Fitting a nanobody to an Hpt domain

This site on an Hpt domain-containing protein from Eubacteriales poses a problem of mixed chemistry. Its mostly helical surface sets oily phenylalanines and leucines beside lysines, an arginine, an aspartate and a histidine. A binder has to cover the greasy parts while leaving the polar groups either a partner or access to water.

The target sequence is: MTAKEFYETIGQNYEEVLERLAGSEALVLKFLKKFSTDKTYAALEEAMAEGEAEMIFRQAHTLKGVAANLGLKPLFEHTQVLVEITRHGGTEGIQEAFSKIKADYEEMIRLIDQVE

The starting nanobody is: EVQLLESGGGLVQPGGSLRLSCAASGRTDGIEAMGWFRQAPGKGREFVATILWEVGLPYYGDSVKGRFTISRDNSKNTAYLQMNSLRAEDTAVYYCAASTNPFAFGRDPEDVDYWGQGTQVTVSS

The two are predicted to dock like this:
């Protein structure tokens, strides 16, 4: 599928992302494929296993920014929850928040693998 | 490790121009974006401009759009900020910033991995 079809499939605004990347469909495709090889999710997963709030916050904040810039709204919203839990050193509810991030991430990777 | 060396600040009259330079040295192969933030007295660091290193795509803060131009020279690992039509409110310490995150787009100071020493820009008649 095209990058435009990808955003239509996930119900997000392709034109907003396109404009952010200078109106270039080639750049949108390039950054979607960069997302598939980005290490931030894996780093967040490791931080969750260790349970240290500061590291979780740093990785979640990075992933939130990635999701925002690529227009991946569900992932952005769910990472924002984890960011706010851990910003002040809290750990209450991090497992529930992370499970939603994981579900979104896995779905996004599956769809992005089909983009050409 | 990356070091950012800044130059080009100074005193200028309103309506004047200055050009800032920021040269990166050290392990620069991981840099994905470079740009500037500025800090006026009593304020936090405000986003000024960034350029995505690989593709050369620039982004600007609303207060400087149309007056400032960011560019890069890959052969010198150097970013440049051309500041035209300067105003008193542009007076600040300008900090070069570099990020290793390909998605950062340079707008959030929490995404900055390396900071320069800061360069004073003063716009006064």

All structures and binding effects here are computed, not measured. Residues are numbered sequentially along each chain, without an antibody numbering scheme. The nanobody meets the target through its CDR2 and CDR3 loops, and each mutant is made from the best design so far, the working design.

The L57I mutant shows poorer predicted binding. The binder's L57, in CDR2, rests against the target's loop residues L21 and A22, but the isoleucine version has no reliable placement on the target. Isoleucine is just as oily and branches closer to the backbone, so shape may matter, at least in this starting context. The leucine stays.

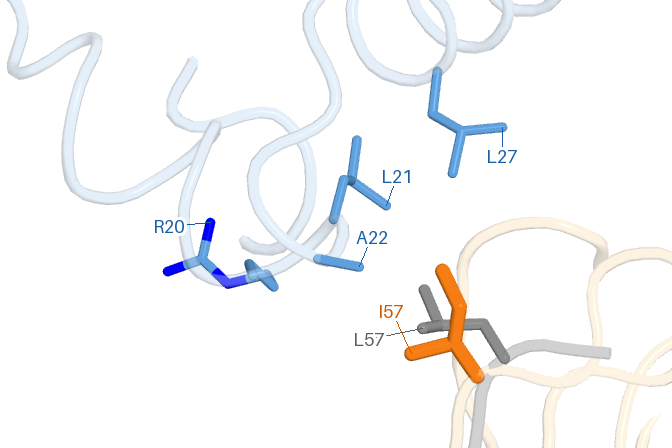
L57I near target R20, L21, A22 and L27, with the old side chain in gray, the new one in orange and target residues in blue. The close-ups each come from a single predicted structure, whose polar contacts are dashed; the discussion ignores those that don't recur across predictions.

Y59W+E110R is predicted to bind worse and is dropped. The binder's Y59, in CDR2, hydrogen bonds to the backbone of target R20, while its E110, in CDR3, hydrogen bonds to target H61. The mutant sits differently, with the tryptophan against target V66 and N69 and the arginine lacking a steady partner. Losing either polar anchor could account for the shift.

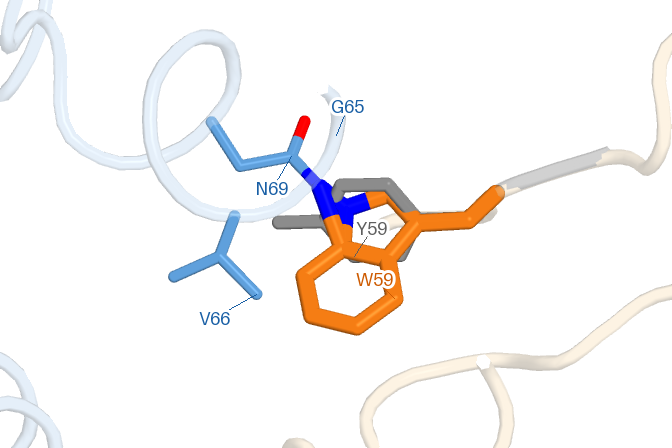
Y59W near target G65, V66 and N69, with the old binder laid onto the new pose.

If L57M were made, binding would be expected to suffer badly. The leucine's fit against target L21 and A22 gives way to an uncertain binding mode. Methionine is also hydrophobic but longer and more flexible, which suggests that greasiness alone is not enough here.

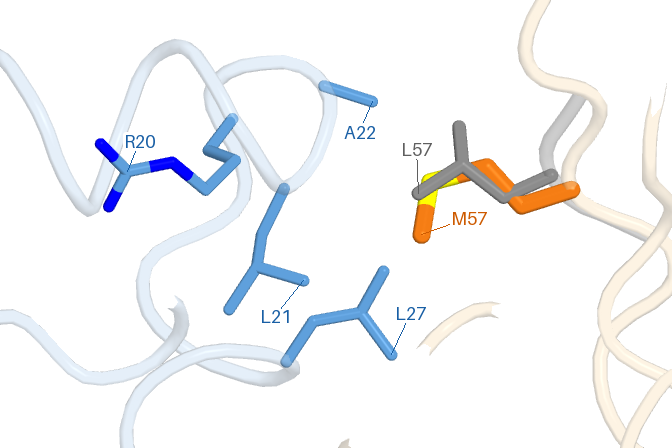
L57M near target R20, L21, A22 and L27.

With V55L+D111R in place, the binder is predicted to hold the target much more loosely. Both residues are peripheral: the CDR2 valine grazes target L27 and K30, and the CDR3 aspartate grazes target H61. The mutant cannot be placed with confidence. Added bulk or the reversed charge could be responsible, but such faint contacts do not explain so large a loss.

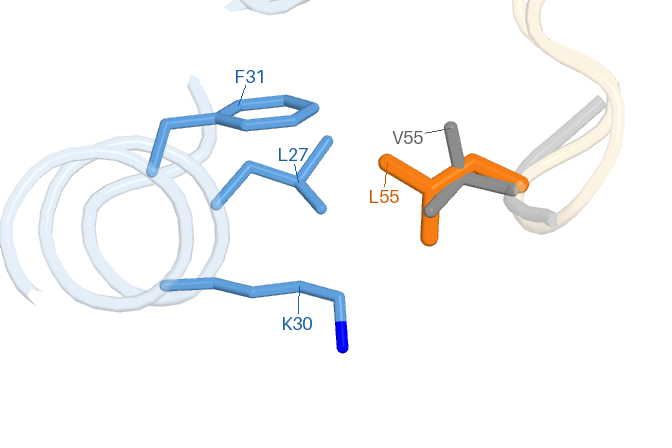
V55L near target L27, K30 and F31, with the mutant laid onto the earlier design's pose.

It would seem that L52V+Y59V+D108G leaves predicted affinity far lower. In the working design, binder L52 leans on target F31, binder Y59 bonds to the target's R20 backbone, and binder D108 hydrogen bonds to target H61. All three side chains shrink, and no convincing complex emerges. The replacements may simply fail to reach their partners.

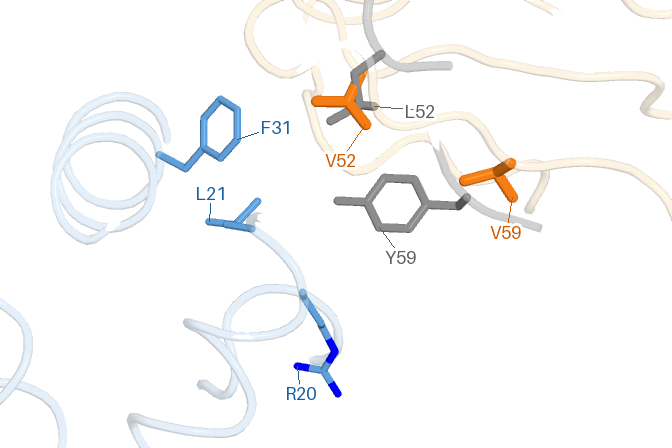
L52V+Y59V near target R20, L21 and F31.

L52N+L57T, compared with the working design, is predicted to reduce affinity sharply. These CDR2 leucines cover target F31, L21 and A22, and their replacement leaves the binding mode unresolved. Smaller polar side chains are probably poor company for that nonpolar surface, since they pay to shed water and get little back.

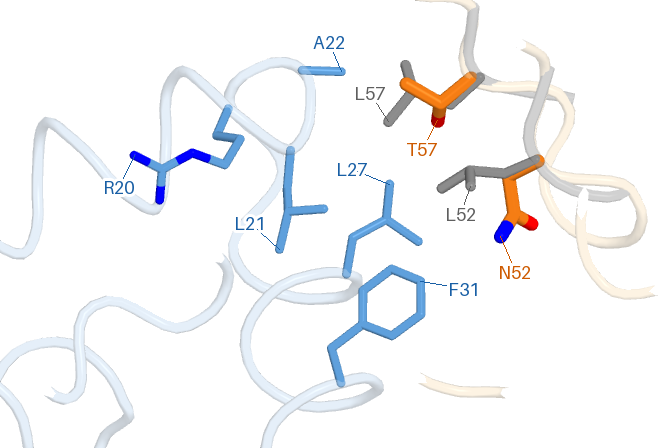
L52N+L57T near target L21, A22, L27 and F31, with the mutant laid onto the earlier design's pose.

The L52H+L57F+P102L mutant shows much poorer modelled binding. Rings replace the same two leucines, and CDR3 loses a proline that brushes target F31 and K34. There is no trustworthy structure to inspect. The rings may fit badly, or the loop may miss the proline's stiffness, and these effects cannot be separated.

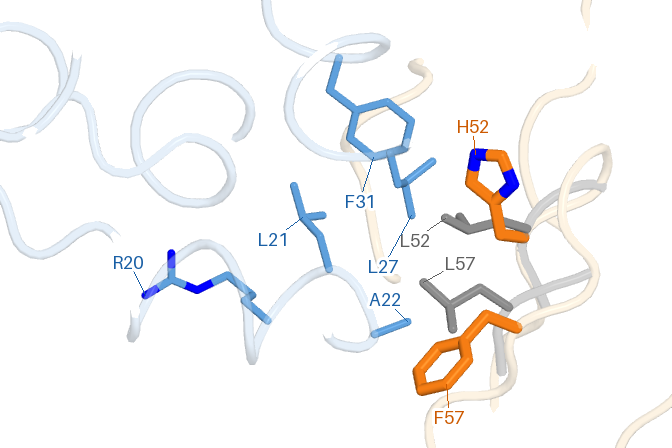
L52H+L57F near target L21, A22, L27 and F31.

E110L is predicted to bind better and becomes the working design. The binder's glutamate both hydrogen bonds to target H61 and lies against it, whereas leucine keeps only the packing. That hydrogen bond is apparently dispensable. A likely reason is that leucine covers the histidine ring without the cost of pulling a charge out of water.

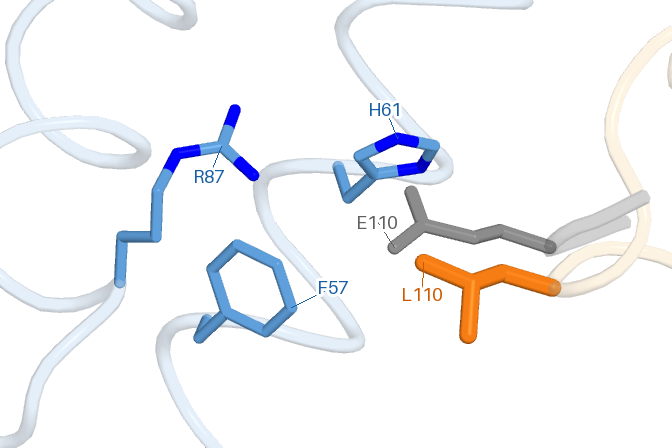
E110L near target F57, H61 and R87.

If E54Q+F103P+F105N were made, binding would be expected to weaken severely. Binder E54 forms salt bridges with target K30 and K34. Binder F103 nestles among target F31, K34, F35, D38, V66 and L70, with a backbone hydrogen bond to target N69, while binder F105 lies against target R20, F31 and N69. The mutant finds no dependable fit, plausibly because it gives up a charge and two large hydrophobic rings at once.

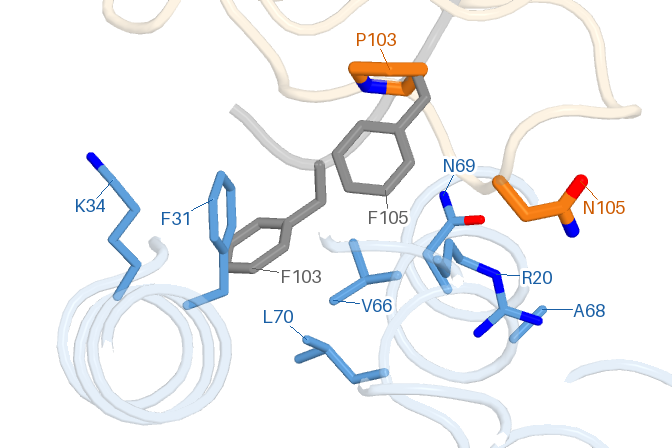
F103P+F105N near target R20, F31, K34, V66, N69 and L70, with the mutant laid onto the earlier design's pose.

With Y59W+D111E in place, the predicted grip on the target is much looser. The tryptophan touches target R20 but loses the tyrosine's hydrogen bond to its backbone. Binder position 111 trades glancing contact with target H61 and T62 for glancing contact with G65, and binder R107 gains a hydrogen bond to target N69. The missing tyrosine hydroxyl is a reasonable suspect, though it is not tested alone.

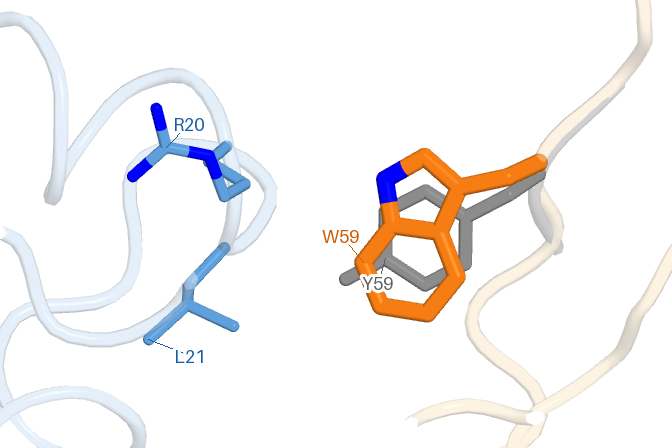
Y59W near target R20 and L21.

Y59Q+F105A appears to leave computed affinity far lower. It removes the tyrosine that bonds to the target's R20 backbone and the phenyl ring that meets target R20, F31 and N69, and the binder's position becomes uncertain. Glutamine can donate a hydrogen bond but lacks tyrosine's rigid reach, and alanine probably leaves a gap.

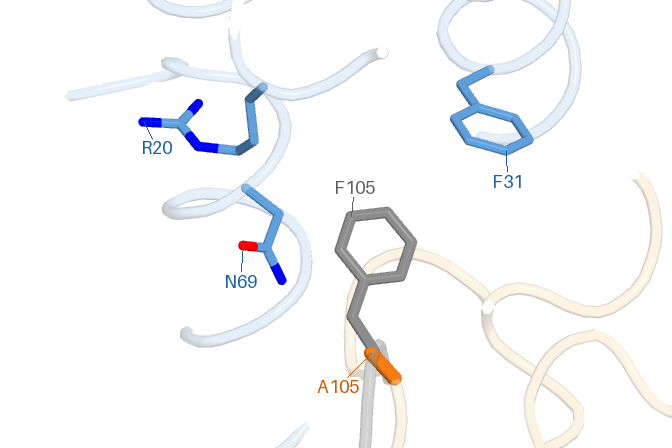
F105A near target R20, F31 and N69.

N101M, compared with the working design, is predicted to reduce affinity. This CDR3 asparagine only skims target T62, while methionine settles against it, and binder E32 gains a salt bridge with target K34. However, binder F105 loses contact with target F31. The longer side chain may improve its own fit at the expense of more valuable packing nearby.

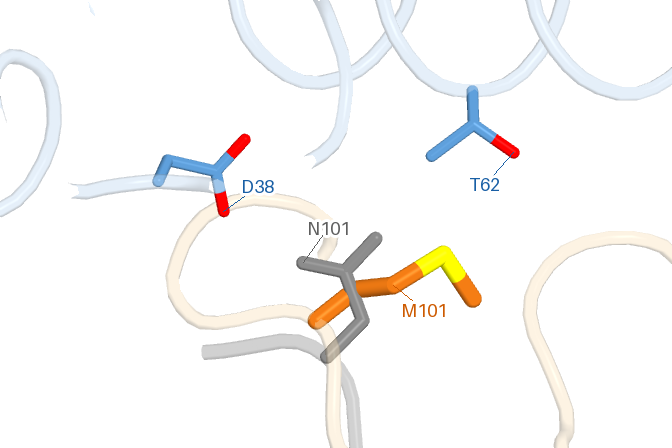
N101M near target D38 and T62.

The L57P mutant shows far poorer predicted binding. The binder's leucine rests on target L21 in the working design, and the proline version yields no credible arrangement. Proline has less reach and constrains the backbone, so it may both remove the contact and distort CDR2.

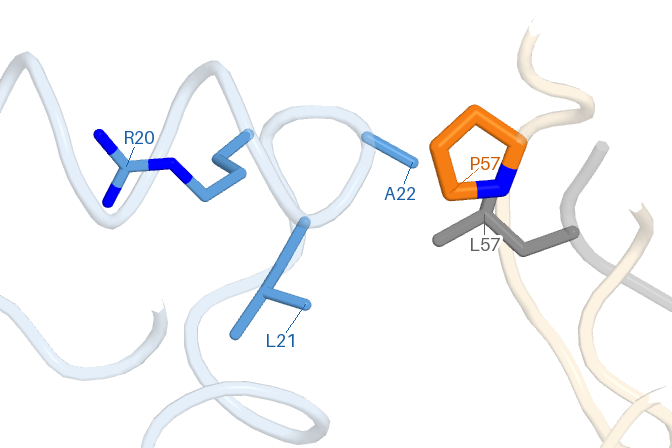
L57P near target R20, L21 and A22.

L57I+F103L+A104L is predicted to bind better and is kept alongside E110L. Binder A104 has no steady contact, but leucine there reaches target T62, G65 and V66 and makes a backbone hydrogen bond to target N69. Binder L103 retains the phenylalanine's contacts except target L70, and binder I57 meets target L21 and A22. The gain comes even though binder E54 loses its salt bridge to target K34 and binder R107 approaches the like-charged target R20.

The added coverage at 104 is an appealing explanation, but no substitution here can take sole credit. L57I is unfavorable alone in the starting design, so it may either suit its new surroundings or be carried by the other two changes.

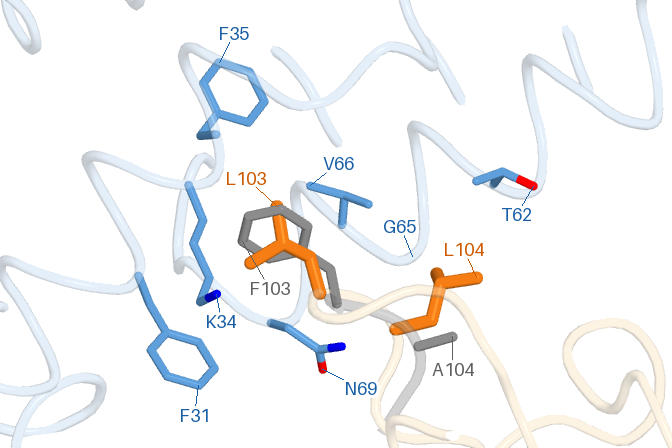
F103L+A104L near target F31, K34, F35, T62, G65, V66 and N69.

If D108G were made, binding would be expected to fall steeply. The binder's aspartate now lies against target H61, and glycine keeps no lasting contact. Binder L104 also loses its backbone hydrogen bond to target N69. A new hydrogen bond from binder N101 to target D38 and contact between binder L103 and target L70 do not compensate. Glycine may loosen CDR3 as well as uncover the histidine, and the aspartate stays.

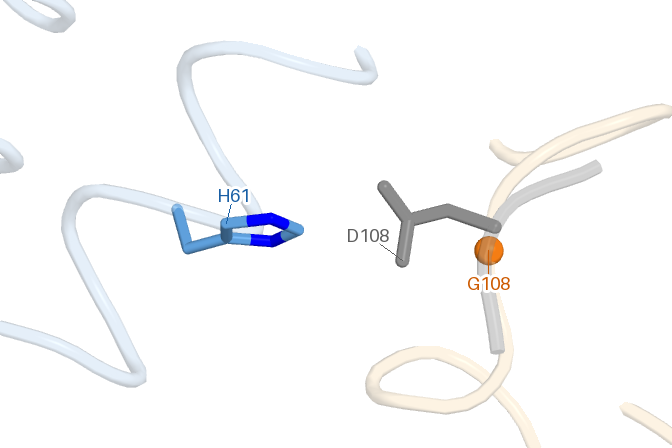
D108G near target H61.

With G30S+S99V in place, the binder is predicted to hold the target more tightly, and both substitutions are kept. Neither binder position, 30 in CDR1 or 99 in CDR3, has a steady target contact before or after. Binder N101 gains a hydrogen bond to target D38, and binder L103 reaches target L70. Those contacts also appear with D108G, so they cannot explain the gain by themselves. The substitutions may act indirectly by steadying the loops.

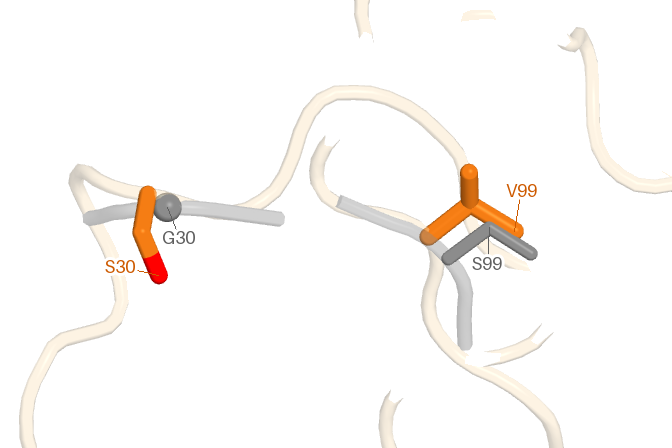
G30S+S99V, with no target residue close enough to be drawn.

The best design overall carries G30S+L57I+S99V+F103L+A104L+E110L. It is predicted to bind far better than the starting nanobody, and its interface is modelled with confidence.

Its sequence is: EVQLLESGGGLVQPGGSLRLSCAASGRTDSIEAMGWFRQAPGKGREFVATILWEVGIPYYGDSVKGRFTISRDNSKNTAYLQMNSLRAEDTAVYYCAAVTNPLLFGRDPLDVDYWGQGTQVTVSS

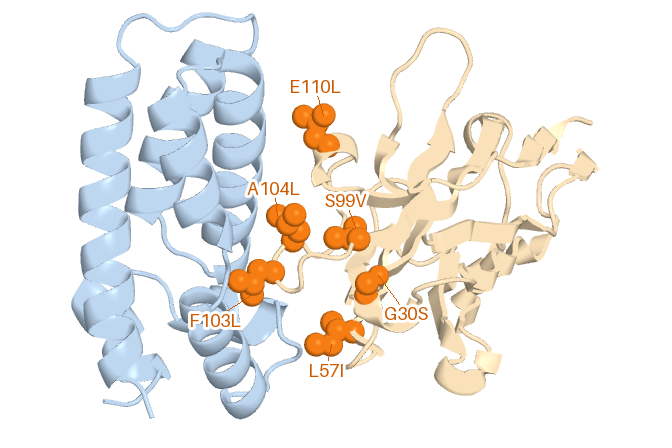
The whole final complex, with the target in pale blue, the binder in pale orange and side chains that differ from the start as orange spheres.

Against this target, the predictions favor a hydrophobic CDR3 core. Binder L103 occupies the patch around target F31, F35, V66 and L70, binder L104 covers target T62, G65 and V66, and both bond to target N69 through their backbones. The binder's aromatic F105 spans target R20, L21 and F31. In CDR2, branched nonpolar side chains extend that core, with leucine at 52 against target F31 and leucine or, in the final context, isoleucine at 57 against target L21 and A22.

Around the core, the favored design keeps specific polar partners: tyrosine at 59 for the target's R20 backbone, glutamate at 54 for target K30, asparagine at 101 for target D38 and aspartate at 108 for target H61. At binder position 110, beside target F57 and H61, leucine is preferred to glutamate. The clearest things to avoid in the binder are methionine or proline at 57, methionine at 101 and glycine at 108. The predictions also discourage replacing its L52, Y59 or F105, though that evidence comes only from combined substitutions.